Side-chain swaps in a minibinder against an Escherichia coli efflux transporter

The target was an efflux RND transporter permease subunit from Escherichia coli, of which the sequence below may be a single domain.

Target sequence: PSIKISATYTGASAQTLENSVTQVIEQQLTGLDNLLYFTSTSSSDGSVSINVTCEQGTDPDTAQVQVQNKVQQAESRLPTEVQQSGITVEKSQSN

Starting minibinder sequence: GLRLTRIEPREDAILGYAEAGDTRYSFHPPSDPERYARAREDIRRRRAENPEEVPFELPEAESSEERVRILRERIRQ

All structures were computed, and every effect was inferred by comparing predicted interfaces rather than by measurement.

The first mutant combined S26R and R46Q and was predicted to be neutral, leaving the starting design as the baseline. Ser26, on the binder's third strand, had hydrogen-bonded to the target's Glu26 and Ser40. Arginine kept the backbone pairing with Ser40, formed a salt bridge with Glu26 and reached Glu18 and Gln23. On the binder's first helix, Gln46 bonded to the target's Tyr37, where Arg46 had bonded to Ser2. One set of polar contacts appeared to have been traded for another of similar worth.

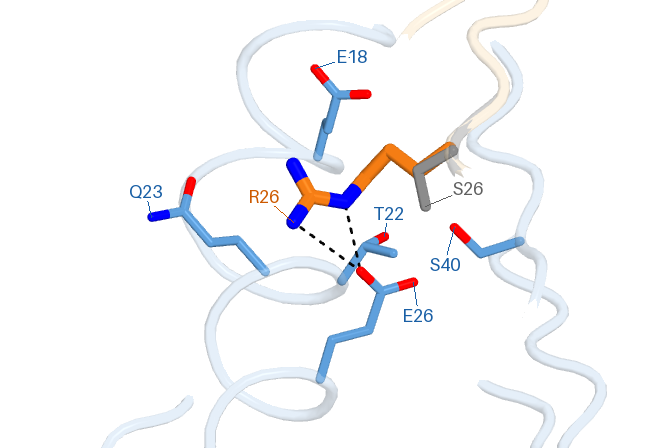
The S26R swap near target Glu18, Gln23, Glu26 and Ser40, with the old side chain in gray, the new one in orange and target residues in blue. In every panel, a dashed line is a polar contact in that particular model; the text follows the consensus of the predictions, so the two can differ.

R24E was expected to reduce affinity and was set aside. Arg24, also on the third strand, had lain against the target's Ala14, Gln15 and Glu18 and formed a salt bridge with Glu18. Glutamate retained only the Ala14 contact and the backbone bond to target Ser42. The binder's Tyr17 picked up a contact with Glu18, but this probably could not offset placing a negative charge beside an acidic residue.

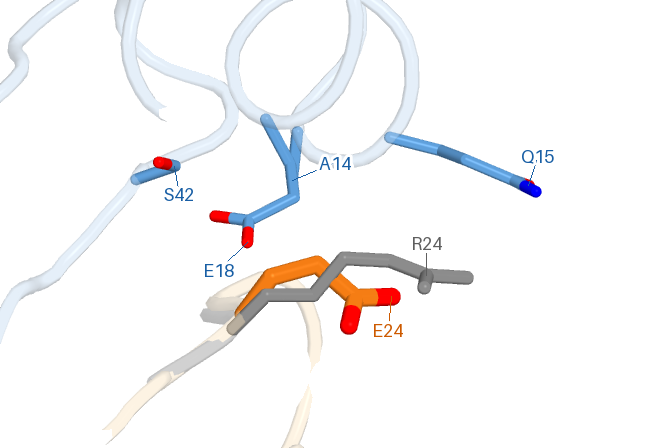
R24E with target Ala14, Gln15, Glu18 and Ser42.

A mutant carrying Y25H and R46N scored level with the baseline and was not adopted. His25 rested on the target's Thr41, as tyrosine had, and added a hydrogen bond to it. The shorter Asn46 lost the bond to target Ser2 and only grazed Tyr37. Either both swaps mattered little, or a gain on the strand balanced a loss on the helix.

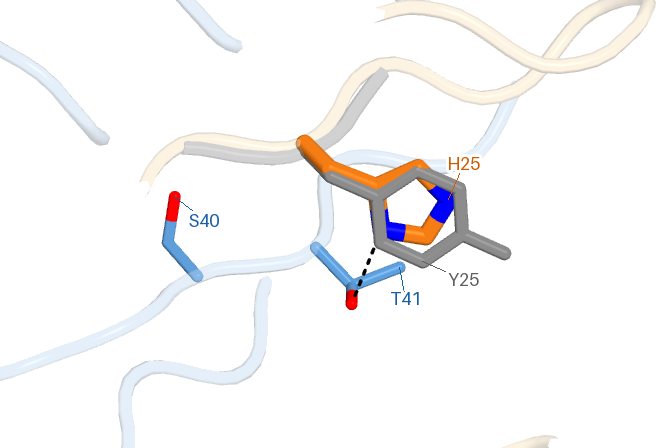
Y25H beside target Ser40 and Thr41.

Together, S26P, P29K and D42N were predicted to destabilize the complex severely. The mutant could not be placed on the target with confidence, so its contacts were unknown. In the baseline, the binder's Ser26 paired with target Ser40, Pro29 brushed Tyr37, and Asp42 hydrogen-bonded to that tyrosine. Proline has no amide hydrogen and fits poorly within a paired strand, making S26P a plausible cause, although the other swaps could have contributed.

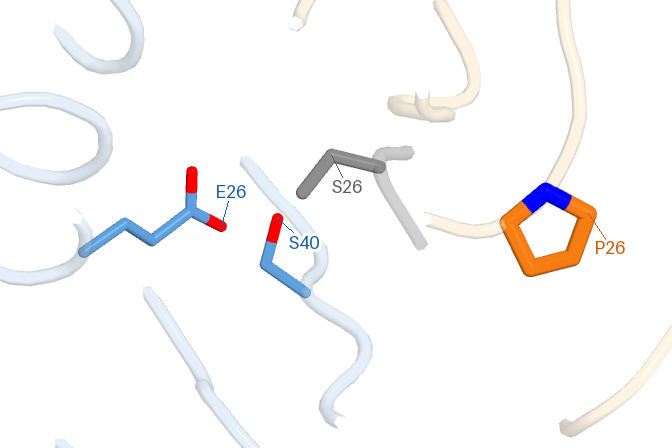
S26P laid onto the earlier design's pose, with target Glu26 and Ser40.

The pairing of R24V with A39V came out behind in the prediction. Val24 still touched the target's Ala14 and Glu18, but it did not reach Gln15 and had no charge for a salt bridge. On the first helix, Val39 met target Leu36 and Tyr37 as alanine had, while its neighbors Arg38 and Asp42 lost their packing on those residues. The missing charge fitted the R24E result, but a disturbance along the helix was also possible.

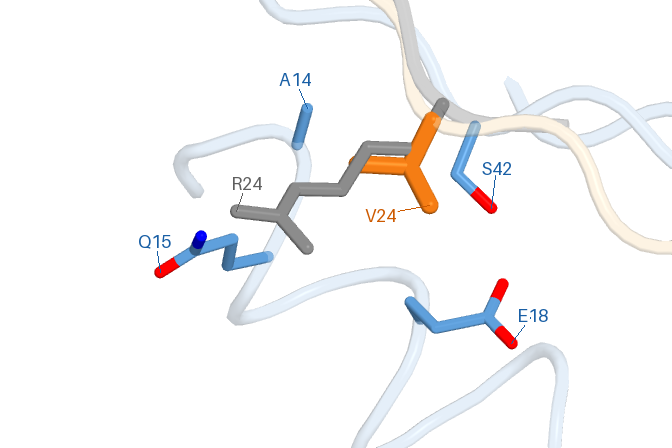
R24V with target Ala14, Gln15, Glu18 and Ser42.

With R24K and E49M, predicted affinity was essentially unchanged, and the baseline stood. Lys24 covered the same target residues as arginine, with a hydrogen bond to Gln15 in place of the salt bridge to Glu18. Binder position 49 had no lasting contact in either form. A long, positively charged side chain therefore seemed sufficient at position 24, even without that particular bridge.

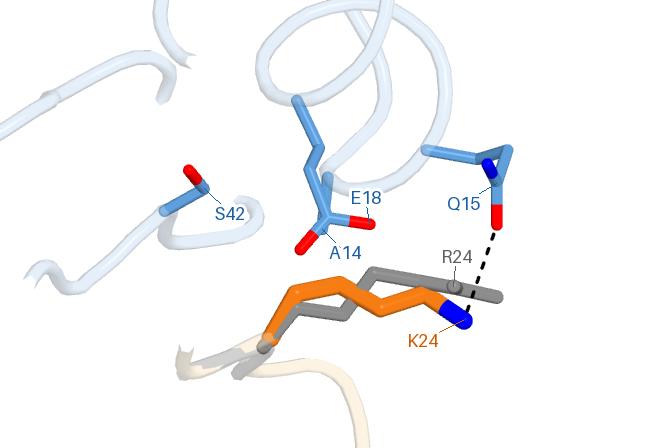
R24K with target Ala14, Gln15, Glu18 and Ser42.

The mutant with H28Y and V54F was predicted to stabilize the complex and became the baseline. His28, on the third strand, had paired with the backbone of target Phe38 and lain against its side chain. Tyrosine preserved both interactions and extended to Thr30 and Leu35, plausibly burying more nonpolar surface. Phe54, in a binder loop, lightly touched target Tyr37, Thr39 and Asn51, where valine had made no consistent contact. The binder's Tyr17 also settled against Glu18 and Gln23, and Arg46 gained a hydrogen bond to Asn51. How the benefit divided between the swaps was unresolved.

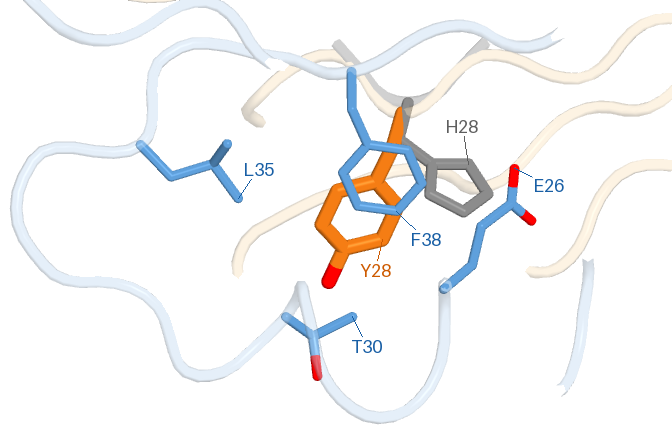
H28Y among target Glu26, Thr30, Leu35 and Phe38.

R24Y scored below this new baseline. The ring lay on the target's Ala14 and Gln15 and the backbone bond to Ser42 survived, but contact with Glu18 disappeared. Farther away, binder Tyr28 lost its packing on Leu35 and Phe56 its packing on Thr39. Bulk was apparently no substitute for positive charge at this site.

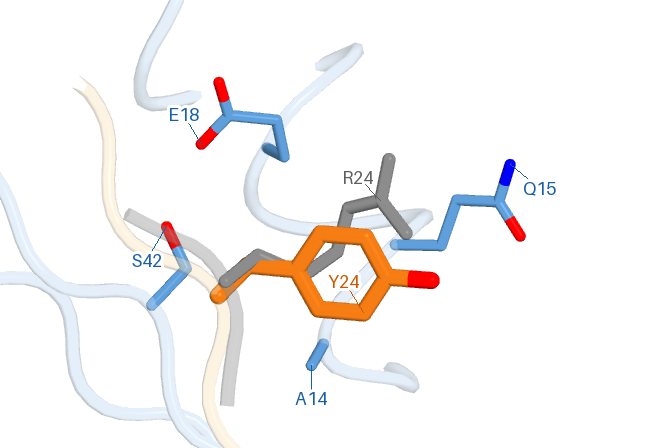
R24Y with target Ala14, Gln15, Glu18 and Ser42.

For Y28I, the prediction was strongly deleterious. Isoleucine maintained the backbone pairing and side-chain contact with target Phe38 but no longer met Thr30 or Leu35. The binder's Ser26 also lost a backbone hydrogen bond to Ser40, and Arg46 its bond to Asn51. Because this swap was made alone, it showed that the modelled interface depended on Tyr28. Hydrophobicity was not enough, probably because a short, branched side chain could not span the surface covered by the ring.

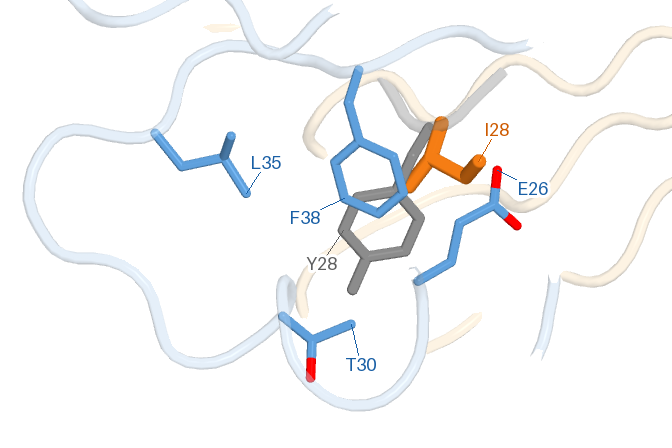
Y28I among target Glu26, Thr30, Leu35 and Phe38.

P29V was expected to enhance affinity and was carried forward. Both proline and valine made only glancing contact with the target's Tyr37, so the contacts did not explain the gain. Valine favors extended backbones and restores an amide hydrogen, and it may have steadied the binder's third strand next to Tyr28.

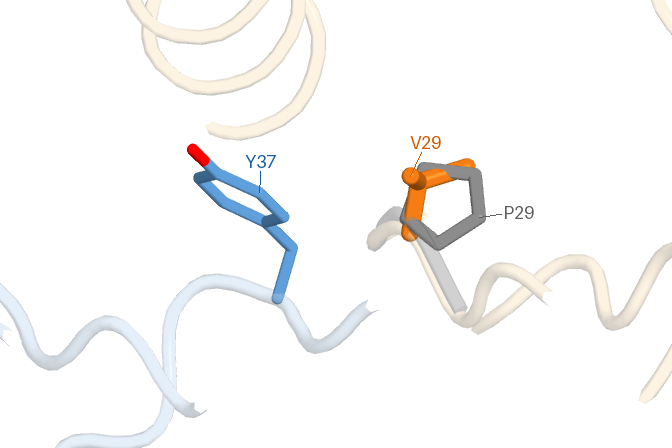
P29V beside target Tyr37.

A triple mutant, R6H, F27Y and S64P, came out ahead in the prediction and replaced the baseline. Binder positions 6, on the first strand, and 64, on the second helix, had no persistent target contact before or after. Tyr27, on the third strand, skimmed target Phe38 and Thr39 just as phenylalanine had. The visible gain lay elsewhere, in a hydrogen bond from binder Tyr17 to target Gln23. The effect was presumably indirect and could not be assigned to any single swap.

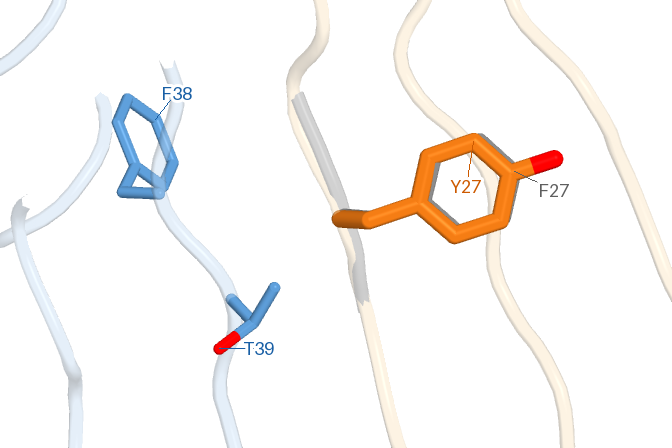
F27Y beside target Phe38 and Thr39.

Combining Y28G with E53Q was predicted to reduce affinity sharply. Gly28 kept its backbone bond to target Phe38 but offered nothing to pack against Thr30, Leu35 or Phe38. In the binder's loop, Gln53 gave up the salt bridge that glutamate had made with target Lys4. Binder Tyr27 moved against Thr39, but Tyr17 lost its bond to Gln23, and Arg46 and Phe54 lost interactions with Asn51. Removal of the ring was a likely contributor, given Y28I, though the lost charge may have added to the cost.

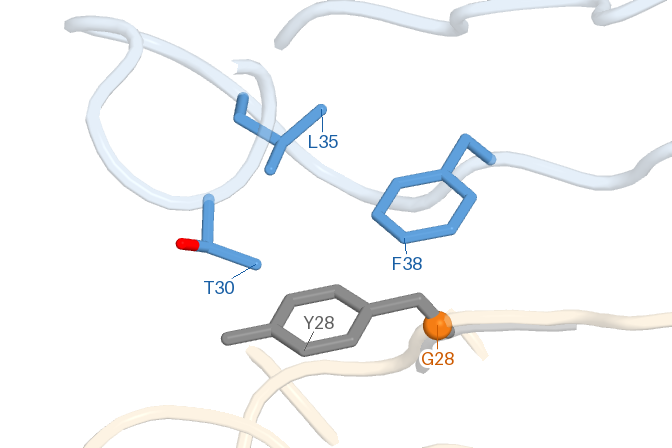
Y28G among target Thr30, Leu35 and Phe38.

Y27M was predicted to be deleterious. Methionine packed more closely on the target's Thr39 than tyrosine had, while binder Phe54 lost its packing on Asn51. Closer contact at the swapped position thus brought no net benefit. A flat ring at position 27 may have served mainly to support nearby parts of the binder, a role less suited to a flexible chain.

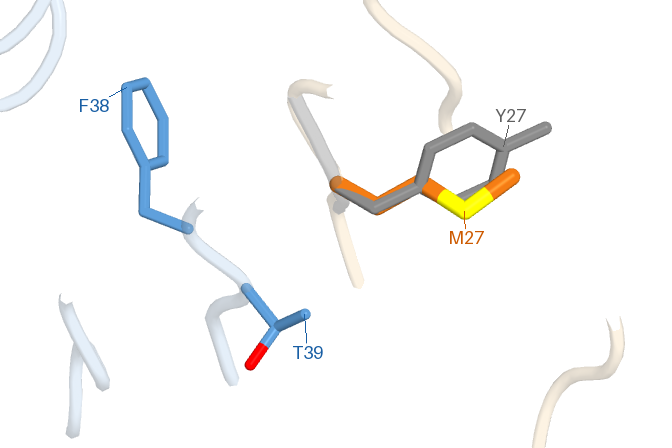
Y27M beside target Phe38 and Thr39.

R46Y scored far below the baseline. By this stage the binder's Arg46 hydrogen-bonded to target Ser2, Tyr37 and Asn51, whereas tyrosine merely brushed Asn51 and Gln93. Binder Phe54 and Phe56 also lost their packing on Asn51 and Thr39. Glutamine and asparagine had been tolerated here in earlier double mutants, so lost hydrogen bonds were probably only part of the explanation. The rigid ring may have crowded the loop that had since acquired Phe54.

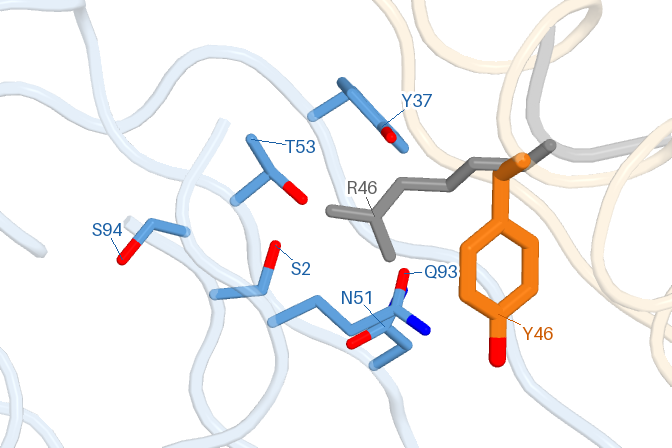
R46Y with target Ser2, Tyr37, Asn51 and Gln93.

The mutant bearing T23N and D42Q was predicted to destabilize the complex. Binder Thr23 had only skirted target Thr41, Ser42 and Ser43, while asparagine lay against Ser43 and bonded to the backbone of Ser44. On the first helix, Gln42 stayed against target Tyr37 but lacked the hydrogen bond made by aspartate. That loss seemed to outweigh the new contacts on the strand.

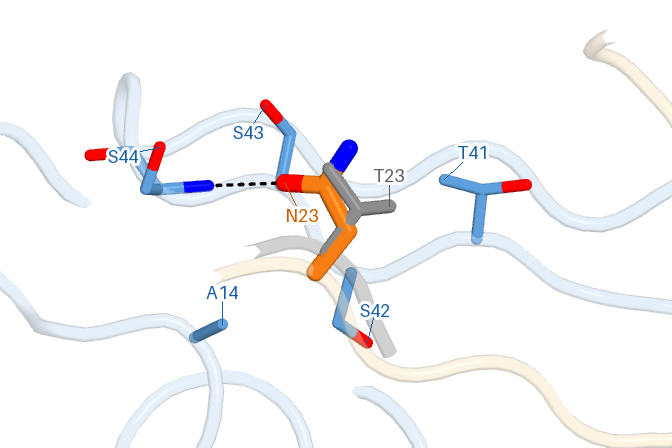
T23N beside target Thr41, Ser42, Ser43 and Ser44.

D22V, R24N and E53Q together came out behind the baseline in the prediction. Val22, in the loop before the third strand, packed and paired its backbone with target Ser44, which aspartate had only grazed. Asn24 hydrogen-bonded to target Gln15 and Glu18 but could not form a salt bridge, and Gln53 again lost the bridge to Lys4. The added hydrogen bonds apparently failed to compensate for the missing charge pairs, although the individual costs were not separated.

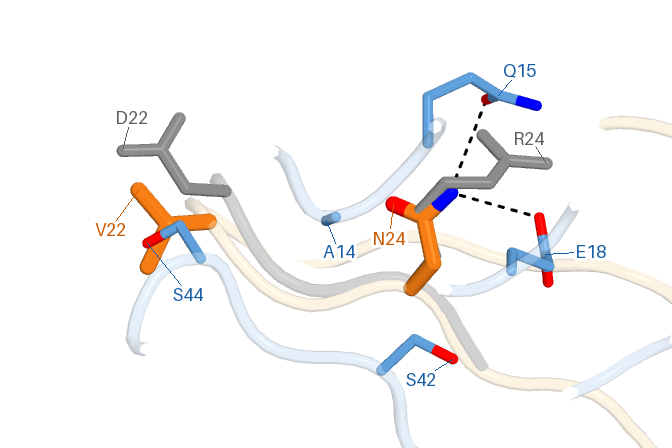
R24N and D22V with target Ala14, Gln15, Glu18, Ser42 and Ser44.

Y27H was predicted to be neutral, so tyrosine was retained. Histidine made the same light contact with target Phe38 and Thr39. Set beside the methionine result, this suggested that an aromatic ring mattered more at binder position 27 than the tyrosine hydroxyl did.

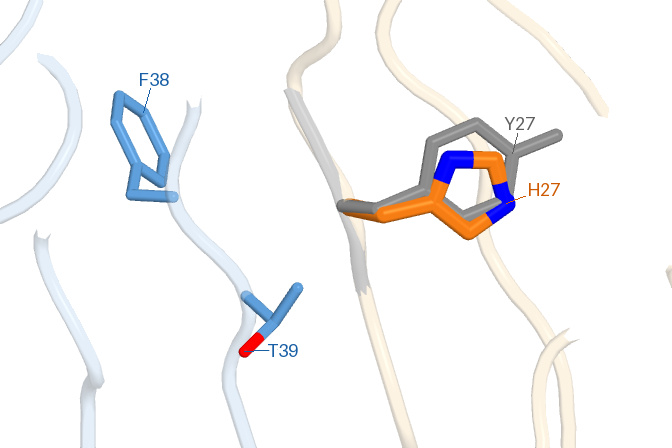
Y27H beside target Phe38 and Thr39.

On its own, D42Q was expected to reduce affinity greatly. Glutamine again touched the target's Tyr37 without hydrogen-bonding to it. A short, charged carboxylate is a strong acceptor for a tyrosine hydroxyl, and the longer, neutral amide probably matched neither its reach nor its strength. The milder penalty in the earlier double mutant suggested that T23N had partly compensated, though that swap was never examined alone.

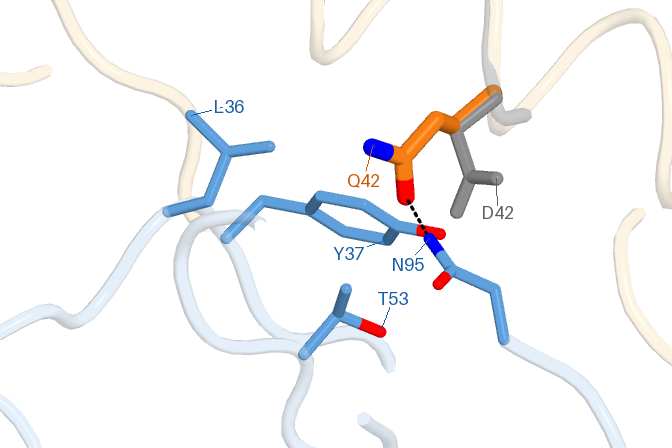
D42Q with target Leu36, Tyr37, Thr53 and Asn95.

A mutant with D22E and A39L scored about the same as the baseline and was not kept. Glu22 reached far enough to hydrogen-bond to target Ser44, and Leu39 lay on Leu36 and Tyr37 as alanine had. Around it, binder Ile43 lost its packing on Tyr37, Phe54 shifted from Asn51 to Tyr37, and Arg46 lost its bond to Asn51. The larger side chains seemed to redistribute contacts without improving the fit.

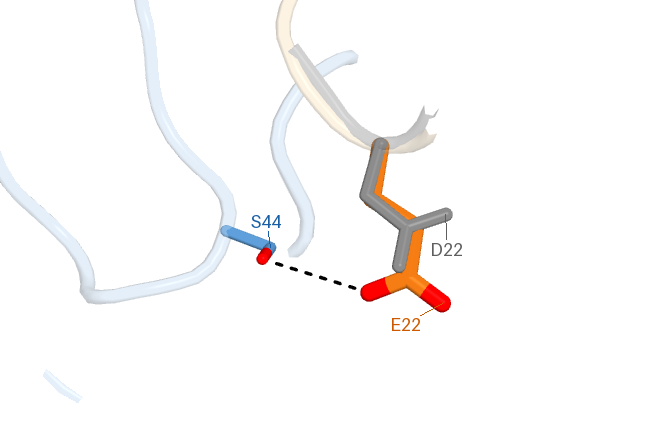
D22E beside target Ser44.

The best design overall was therefore the baseline carrying R6H, F27Y, H28Y, P29V, V54F and S64P. It scored far above the starting design, and its interface was predicted with confidence.

Final minibinder sequence: GLRLTHIEPREDAILGYAEAGDTRYSYYVPSDPERYARAREDIRRRRAENPEEFPFELPEAESPEERVRILRERIRQ

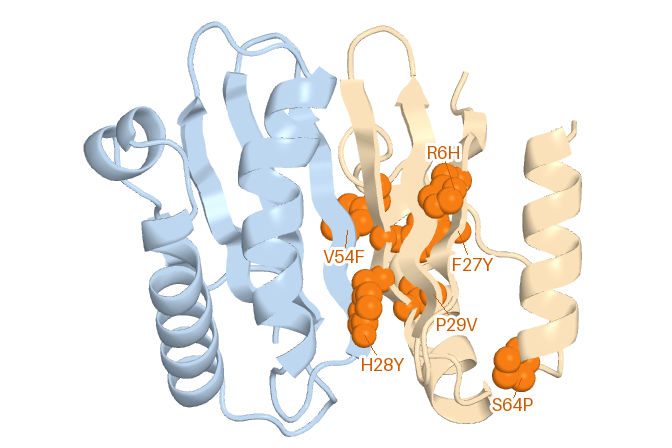
The whole final complex, with the target in pale blue, the binder in pale orange and the side chains that differ from the start as orange spheres.

The predictions favored a binder strand whose positions 24, 26 and 28 paired with the backbone of target Ser42, Ser40 and Phe38. Position 24 called for a long, positive side chain near target Glu18, and position 28 for a large ring, with tyrosine covering Thr30, Leu35 and Phe38. Serine suited position 26, and arginine was tolerated there in a double mutant. Between these anchors, the models preferred an aromatic residue at 27, and just beyond them, valine over proline at 29.

Along the binder's helix, the clearest predicted need was aspartate at 42, bonded to target Tyr37. Arginine fitted the polar site at 46, where smaller amides had also been accommodated on the starting design. The favored design further placed Tyr17 against target Gln23, Arg35 and Arg38 against Glu55, Glu53 against Lys4, and Phe54 and Phe56 against Asn51 and Thr39, though none of these was tested in isolation. The predictions argued against acidic or uncharged residues at 24, small or branched ones at 28, methionine at 27, glutamine at 42, tyrosine at 46 and, less certainly, proline within the paired stretch of the strand.